Nanobody variants against the ribosomal silencing factor RsfS

The target is RsfS from the PVC group of bacteria: MNDSNEKILNVIAQAIFDKKGSNILALDVRDVSTLTDYFVIAEGTVDRHVTSIASTILDAVKPLGLTPLHVEGKDGEWVIIDFGDILIHLFVPELREKYALESLFGKARIVDLVIDSSRKIPG

The starting nanobody, numbered sequentially rather than by an antibody scheme: EVQLLESGGGEVQPGGSLRLSCAASGFSFRIFDLHWYRQAPGKQREWVSTIDFFGGTDYAESVKGRFTISRDNAKNTLYLQMSSLRAEDTAVYYCARSLYGSSSIDVWGQGTLVTVKP

Folding the sequences together gives this model.
């Protein structure tokens, strides 16, 4: 996992963490799916929090030259960001349990994300 | 805007064939399960066939062996190849989507009419 996708996944995870998103999970689905290479699944507490996390992700990856093919659910409790090789699902907790995407890909490898939890300290 | 638009309906003789198309736009087609439903005059809408995001297919017993569902993710299009058509296949046919792994339909098409004349 020493490629541009690893860097992008860590940027995404950091953006979610910085915006107080929770239960961040990244799955390598290359061995189990042809839809995409990686899933990222995370939660916000309410619809406005979910949409705020989504905007933060989009802003964070823009300097890397990454723009989405589609963004769906911008006003709601469930947002999908499709970057092609990376699919991001952001849910409120009730919908995360309803769709249970983790169990669909239970055989996929969990990606070890690098998040700097001390990053809020200046300098 | 998320849209599903059916086409290819028309009149056909018993034993004939038709190919229905459903053009999708405004969403990431490849990550959804796709379905055909139909509604005969005076009846409830009934499930016909599903193709999941992996390409796995399933069919109602009444159409098995006669209908084939397929998808072309490069063209954002769902198809239903119907053969050996019977009078009871006369209906408005709807395409629909659901998130992969979910049975809940969240977007419907407008429908296309198939008429099998005796």
């Amino acid at each position: 996992m020493n490629d541009s996708n690893e860097k992008i996944l860590n940027v995404i995870a950091q953006a979610i963490f910085d915006k107080k998103g929770s239960n961040i999970l990244a799955l390598d689905v290359r061995d189990v799916s042809t839809l995409t290479d990686y899933f990222v699944i995370a939660e916000g507490t309410v619809d406005r929090h979910v949409t705020s996390i989504a905007s933060t992700i989009l802003d964070a990856v823009k300097p890397l030259g990454l723009t989405p093919l589609h963004v769906e659910g911008k006003d709601g409790e469930w947002v999908i960001i499709d970057f092609g090789d990376i699919l991001i699902h952001l849910f409120v907790p009730e919908l995360r349990e309803k769709y249970a995407l983790e169990s669909l890909f239970g055989k996929a490898r969990i990606v070890d994300l690098v998040i700097d939890s001390s990053r809020k300290i200046p300098g | 805007e998320v849209q599903l638009l059916e086409s290819g309906g028309g009149e056909v003789q018993p034993g004939g064939s038709l190919r229905l198309s459903c053009a999708a736009s405004g969403f990431s087609f490849r990550i959804f399960d796709l379905h055909w439903y139909r509604q005969a005059p005076g009846k409830q809408r009934e499930w016909v066939s599903t193709i999941d995001f992996f390409g796995g297919t399933d069919y109602a017993e009444s159409v098995k062996g006669r209908f084939t569902i397929s998808r072309d993710n490069a063209k954002n299009t769902l198809y239903l190849q119907m053969s050996s058509l019977r009078a009871e296949d006369t209906a408005v046919y709807y395409c629909a989507r659901s998130l992969y792994g979910s049975s809940s339909i969240d977007v419907w098409g407008q429908g296309t009419l198939v008429t099998v004349k005796p």

All structures and outcomes here are computed predictions, unconfirmed by experiment.

1. With the starting nanobody as the template, what does R30D in CDR1 do?

Result: The candidate comes out behind in the prediction. Binder R30 forms a salt bridge with target D82 and hydrogen bonds to the backbone of target loop residues L35 and G84. With aspartate, the nanobody cannot be placed reliably. The short, negative side chain probably loses these bonds and may repel D82.

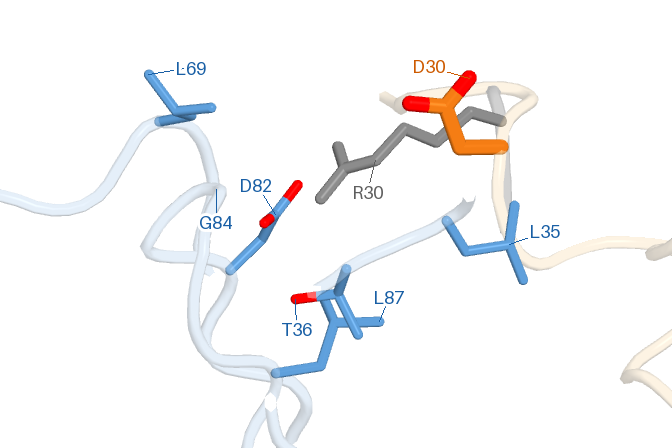
R30D overlaid on the template's pose near target L35, D82 and G84, with the old side chain gray, the new one orange and target residues blue. Throughout, dashed lines are the polar contacts of just the one model drawn; the discussion ignores those that don't recur across predictions.

2. How does the nanobody fare with S104I in CDR3?

Result: It comes out far ahead in the prediction and becomes the template. Serine only grazes target K98, whereas isoleucine rests against both K98 and Y99 in a target helix. Binder L99 also gains contact with target H89 and L101, while binder F53 loses target F105. The larger hydrophobic side chain plausibly suits the tyrosine ring and the hydrocarbon stem of the lysine.

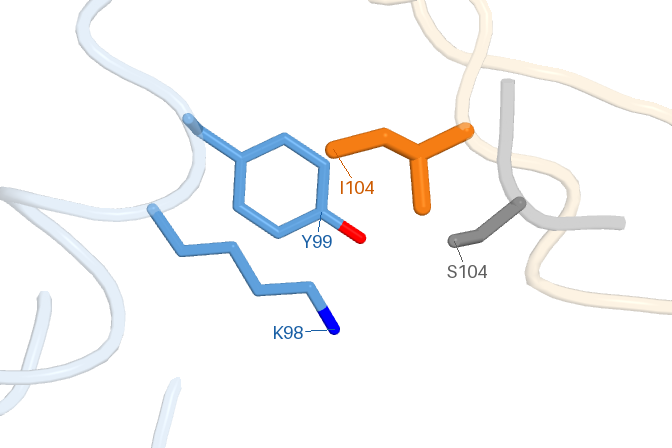
S104I beside target K98 and Y99.

3. What happens when I31W puts tryptophan in CDR1?

Result: The prediction puts this candidate far behind. In the template, binder I31 nestles against target L35 and L87, an aliphatic side chain among others like it. The variant has no dependable modelled arrangement, so crowding by the bulky indole ring is only an inference.

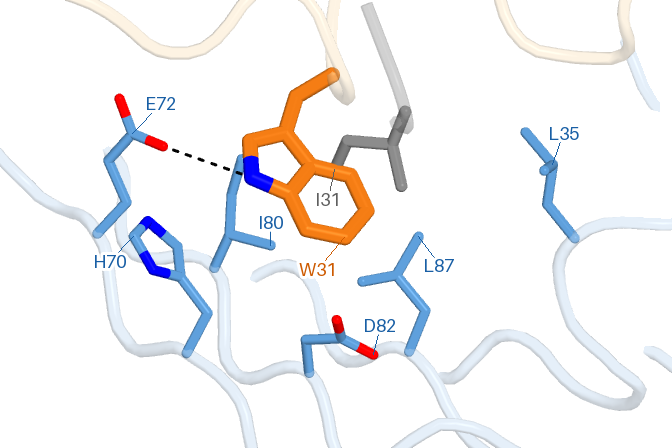
I31W among target L35, I80, D82 and L87.

4. What is the joint effect of R30H in CDR1 and D106E in CDR3?

Result: The pair comes out far behind, and its position on the target is uncertain. Histidine is shorter than arginine and mostly neutral, so it is unlikely to reproduce the bonds to target D82, L35 and G84. Binder D106 lies near the similarly charged target E72, and glutamate keeps that charge. Neither mutation can be blamed separately.

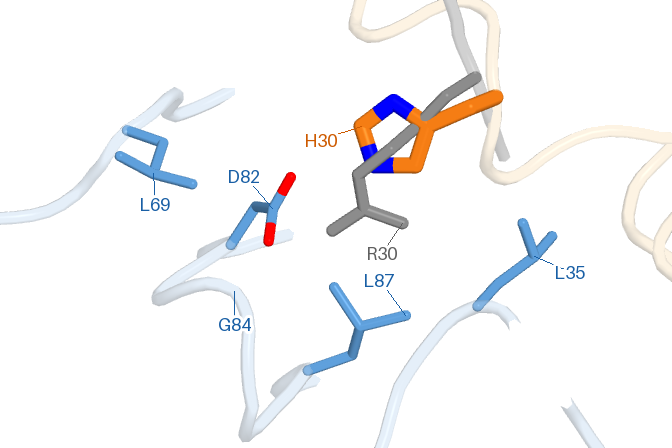
R30H near target L35, D82 and G84.

5. How does a hydrophobic mutation in CDR1, R30I, compare with the template?

Result: This candidate lands far behind in the prediction, without a trustworthy placement. An isoleucine side chain can neither pair with target D82 nor donate hydrogen bonds to the target backbone. The aspartate, histidine and isoleucine variants are all consistent with a need for arginine's reach and positive charge.

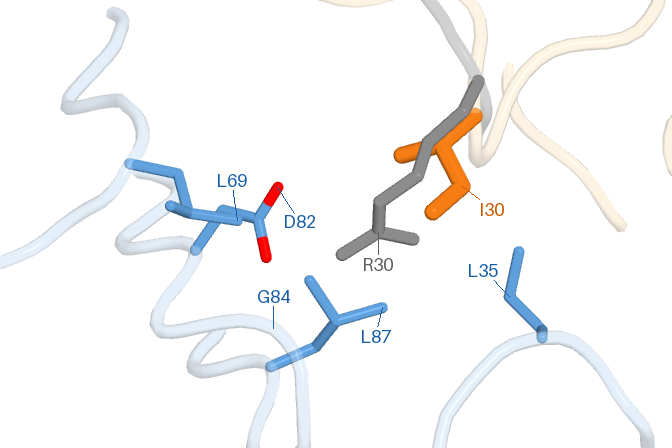
R30I overlaid on the template's pose, with target L35, D82 and G84.

6. Does L99I, which exchanges one isomer for another in CDR3, make a difference?

Result: The candidate comes out ahead, so the template now carries L99I along with S104I. Leucine contacts target W78, H89 and L101. Isoleucine keeps the strand residues W78 and H89 but trades L101 for target Y99. Branching closer to the backbone may fit this largely aromatic surface better.

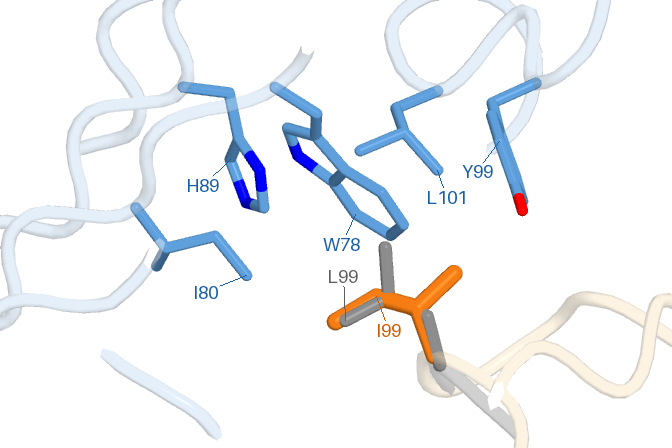
L99I surrounded by target W78, H89, Y99 and L101.

7. What follows from adding a methyl group in CDR1 with S28T?

Result: In the prediction, the mutation falls far behind. Binder S28 sits against target D82 and hydrogen bonds to it. Threonine merely brushes target H70, E72 and D82, and a new hydrogen bond from the backbone of binder G26 to target H70 does not compensate. The methyl group may shift the loop or turn the hydroxyl away.

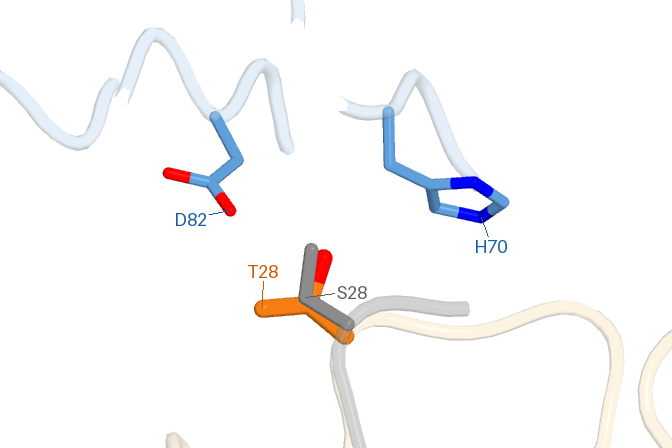
S28T next to target H70 and D82.

8. Where do I31Y in CDR1 and G101T in CDR3 leave the nanobody?

Result: They leave it far behind, with no reliable model of the complex. In the template, binder I31 meets target L35 and L87, and binder G101 lightly touches target L104. Tyrosine may be too bulky, as suspected for tryptophan, but threonine could also restrict a loop shape that glycine allows. This candidate cannot distinguish the two explanations.

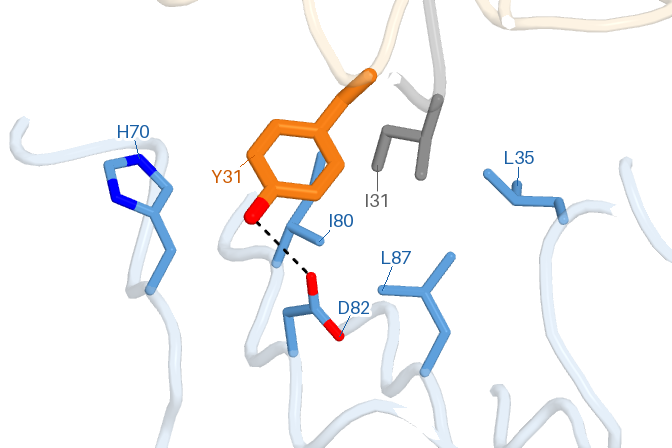
I31Y with target L35, I80, D82 and L87.

9. How does the prediction respond to F32N in CDR1?

Result: The candidate comes out far behind. Phenylalanine makes only glancing contact with target E72 and I80, and asparagine makes none that persists. Binder I99 loses target H89, although binder F53 and Y100 gain target F105 and L101, respectively, and binder D106 is no longer near target E72. These mixed changes do not explain so large a setback. Perhaps the ring supports the nanobody's own loops.

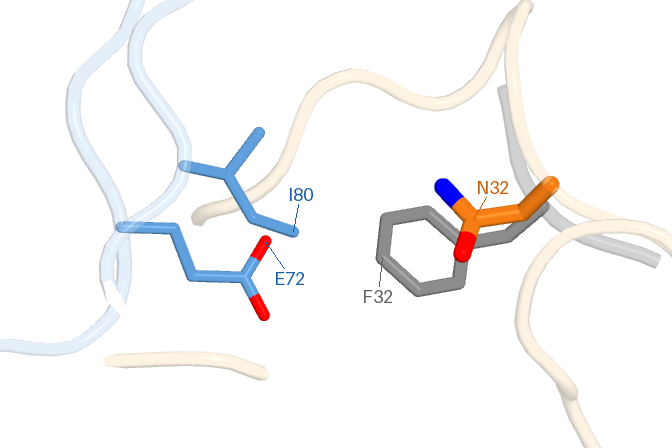
F32N shown with target E72 and I80.

10. What if two phenylalanines shrink together, through F27T in CDR1 and F53V in CDR2?

Result: This pair comes out ahead in the prediction, and both mutations join the template. Binder F27 only skims target H70 and E72, whereas threonine hydrogen bonds to E72, a natural partner for a hydroxyl. Binder V53 keeps the contact that phenylalanine makes with target L35. Binder I31, F32 and F54 gain packing against target I80, E72 and L35, respectively. Binder D106 is no longer close to target E72, and binder S28 loses its hydrogen bond to target D82, so that bond appears dispensable here. The gain cannot be assigned to either mutation alone.

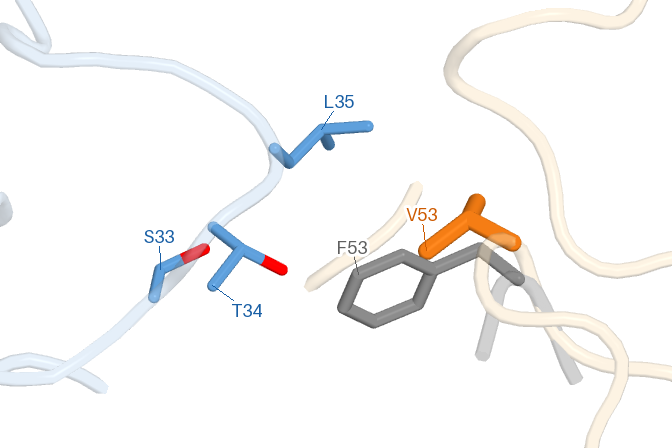
F53V alongside target S33, T34 and L35.

11. What does I31L in CDR1 do to this template?

Result: The candidate comes out about level, and the template keeps isoleucine. Both side chains contact target L35 and L87, with leucine exchanging target I80 for D82. Taken with the aromatic variants, this suggests that moderate size and aliphatic character matter more here than the exact branching.

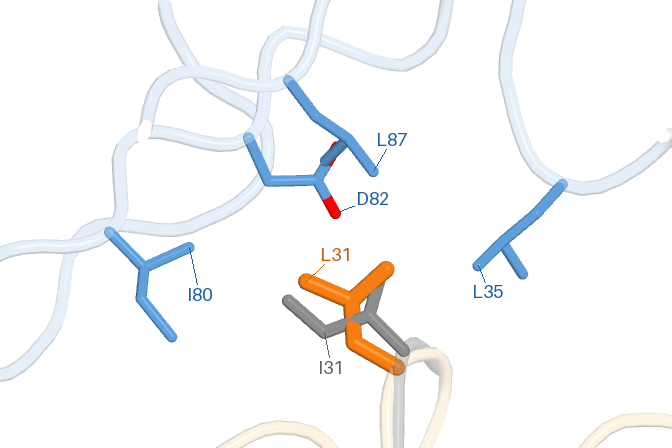
I31L amid target L35, I80, D82 and L87.

12. How do G101W and D106E, both in CDR3, fare together?

Result: The prediction places them far behind. Binder G101 grazes target L101 and L104, and tryptophan, for all its size, grazes only L104. Glutamate at binder position 106 retains aspartate's contact with target W78 but brings negative charge close to target E72. Repulsion, an altered loop or both could be responsible, since neither mutation is tested alone.

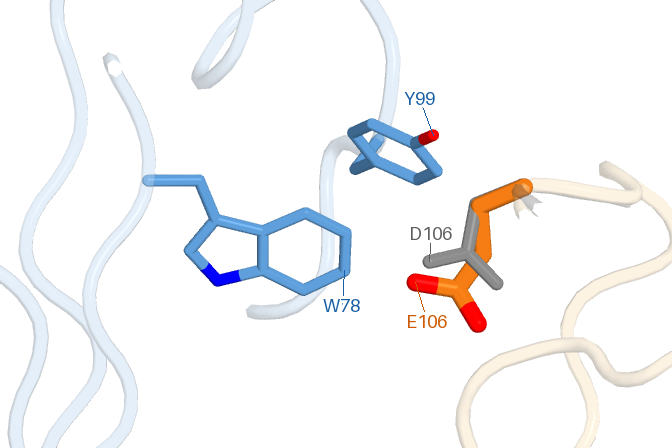
D106E near target W78 and Y99.

13. What is the effect of a small polar residue in CDR1, introduced by F32S?

Result: Serine comes out behind. Binder F32 now lies against target E72, and serine has no lasting contact with the target. Binder I99 also swaps target H89 for I80. Because F32N likewise costs the H89 contact, the ring may help position CDR3.

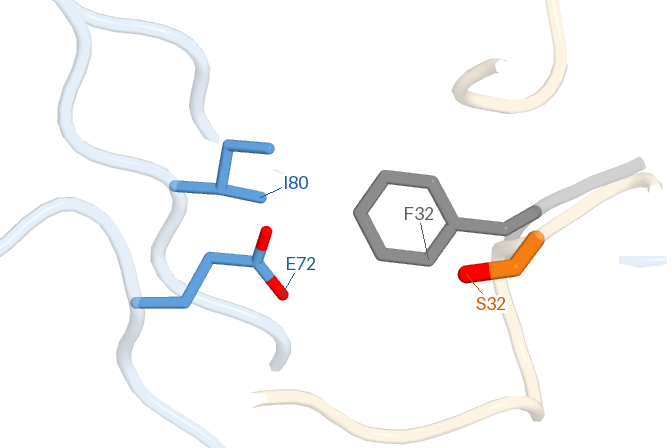
F32S beside target E72 and I80.

14. How does F32R in CDR1, combined with S102T in CDR3, compare?

Result: The combination comes out far behind in the prediction. Arginine replaces the ring's packing against target E72 with a salt bridge. At binder position 102, faint contacts shift from target Y99 and L101 to L101 and L104. The contacts do not account for the outcome. Losing the ring would fit the other variants at position 32, but S102T may contribute. A new salt bridge does not guarantee a better prediction.

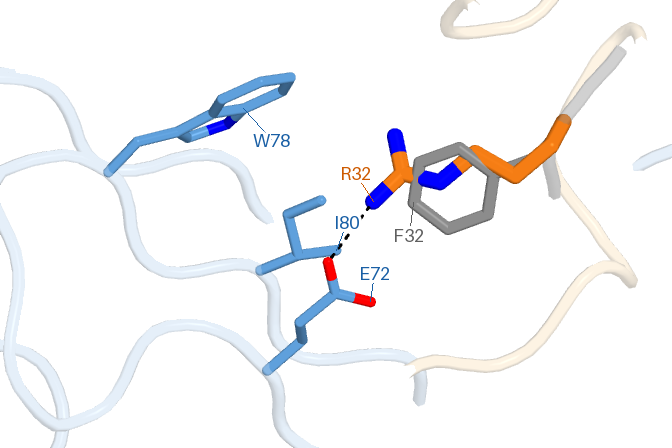
F32R with target E72, W78 and I80.

15. What does R97H in CDR3 change?

Result: The candidate falls far behind the template. Binder R97 forms a salt bridge with E72 on a target strand, and with histidine the modelled docking becomes uncertain. The shorter, mostly uncharged side chain probably cannot maintain that pairing.

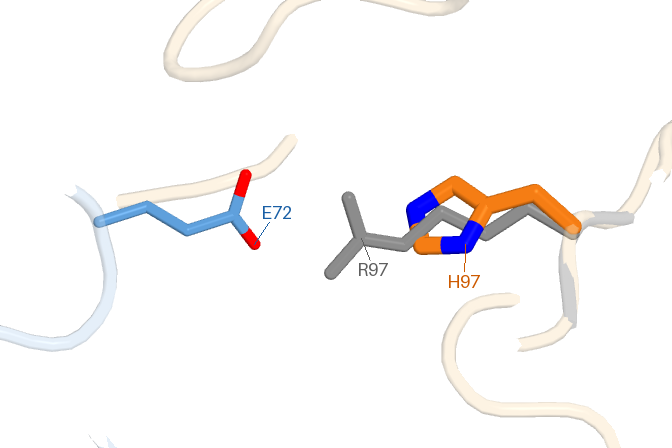
R97H overlaid on the template's pose, next to target E72.

The best design is candidate 10, which carries F27T, F53V, L99I and S104I. It comes out far ahead of the starting nanobody, with a confidently predicted interface.

Its sequence is: EVQLLESGGGEVQPGGSLRLSCAASGTSFRIFDLHWYRQAPGKQREWVSTIDVFGGTDYAESVKGRFTISRDNAKNTLYLQMSSLRAEDTAVYYCARSIYGSSIIDVWGQGTLVTVKP

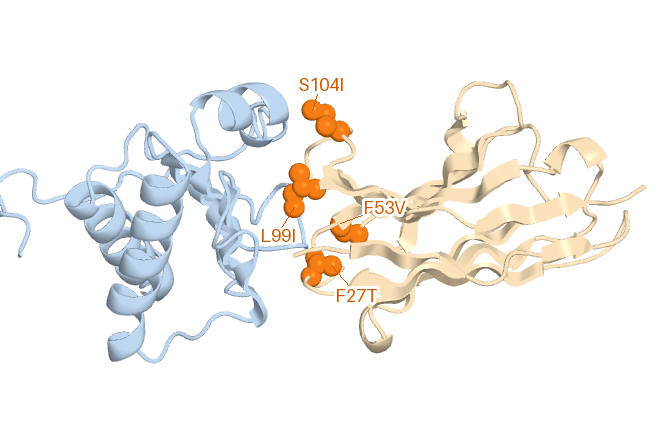
The whole final complex, with the target pale blue, the binder pale orange and side chains that differ from the start as orange spheres.

Against RsfS, the predictions favor charged and polar partners for the acidic strand residues. Binder R30 pairs with target D82 and bonds to the nearby loop backbone, while binder R97 pairs with target E72. Binder T27 adds a hydrogen bond to E72, though it is tested only together with V53.

Elsewhere, they favor medium-sized aliphatic side chains: isoleucine or leucine at binder position 31 against target L35 and L87, isoleucine at binder 99 against target W78, H89 and Y99, and especially isoleucine at binder 104 against target K98 and Y99. They also favor keeping binder S28 and F32. Binder V53, F54 and Y100 gather around target L35, but the latter two are never varied.

For predicted binding, the changes to avoid are replacing either arginine, putting a large aromatic residue at binder 31, adding a branch at 28 and exchanging the ring at 32 for a polar side chain. Larger residues at binder 101, 102 and 106 also call for caution, although each comes out behind only in combination with another mutation.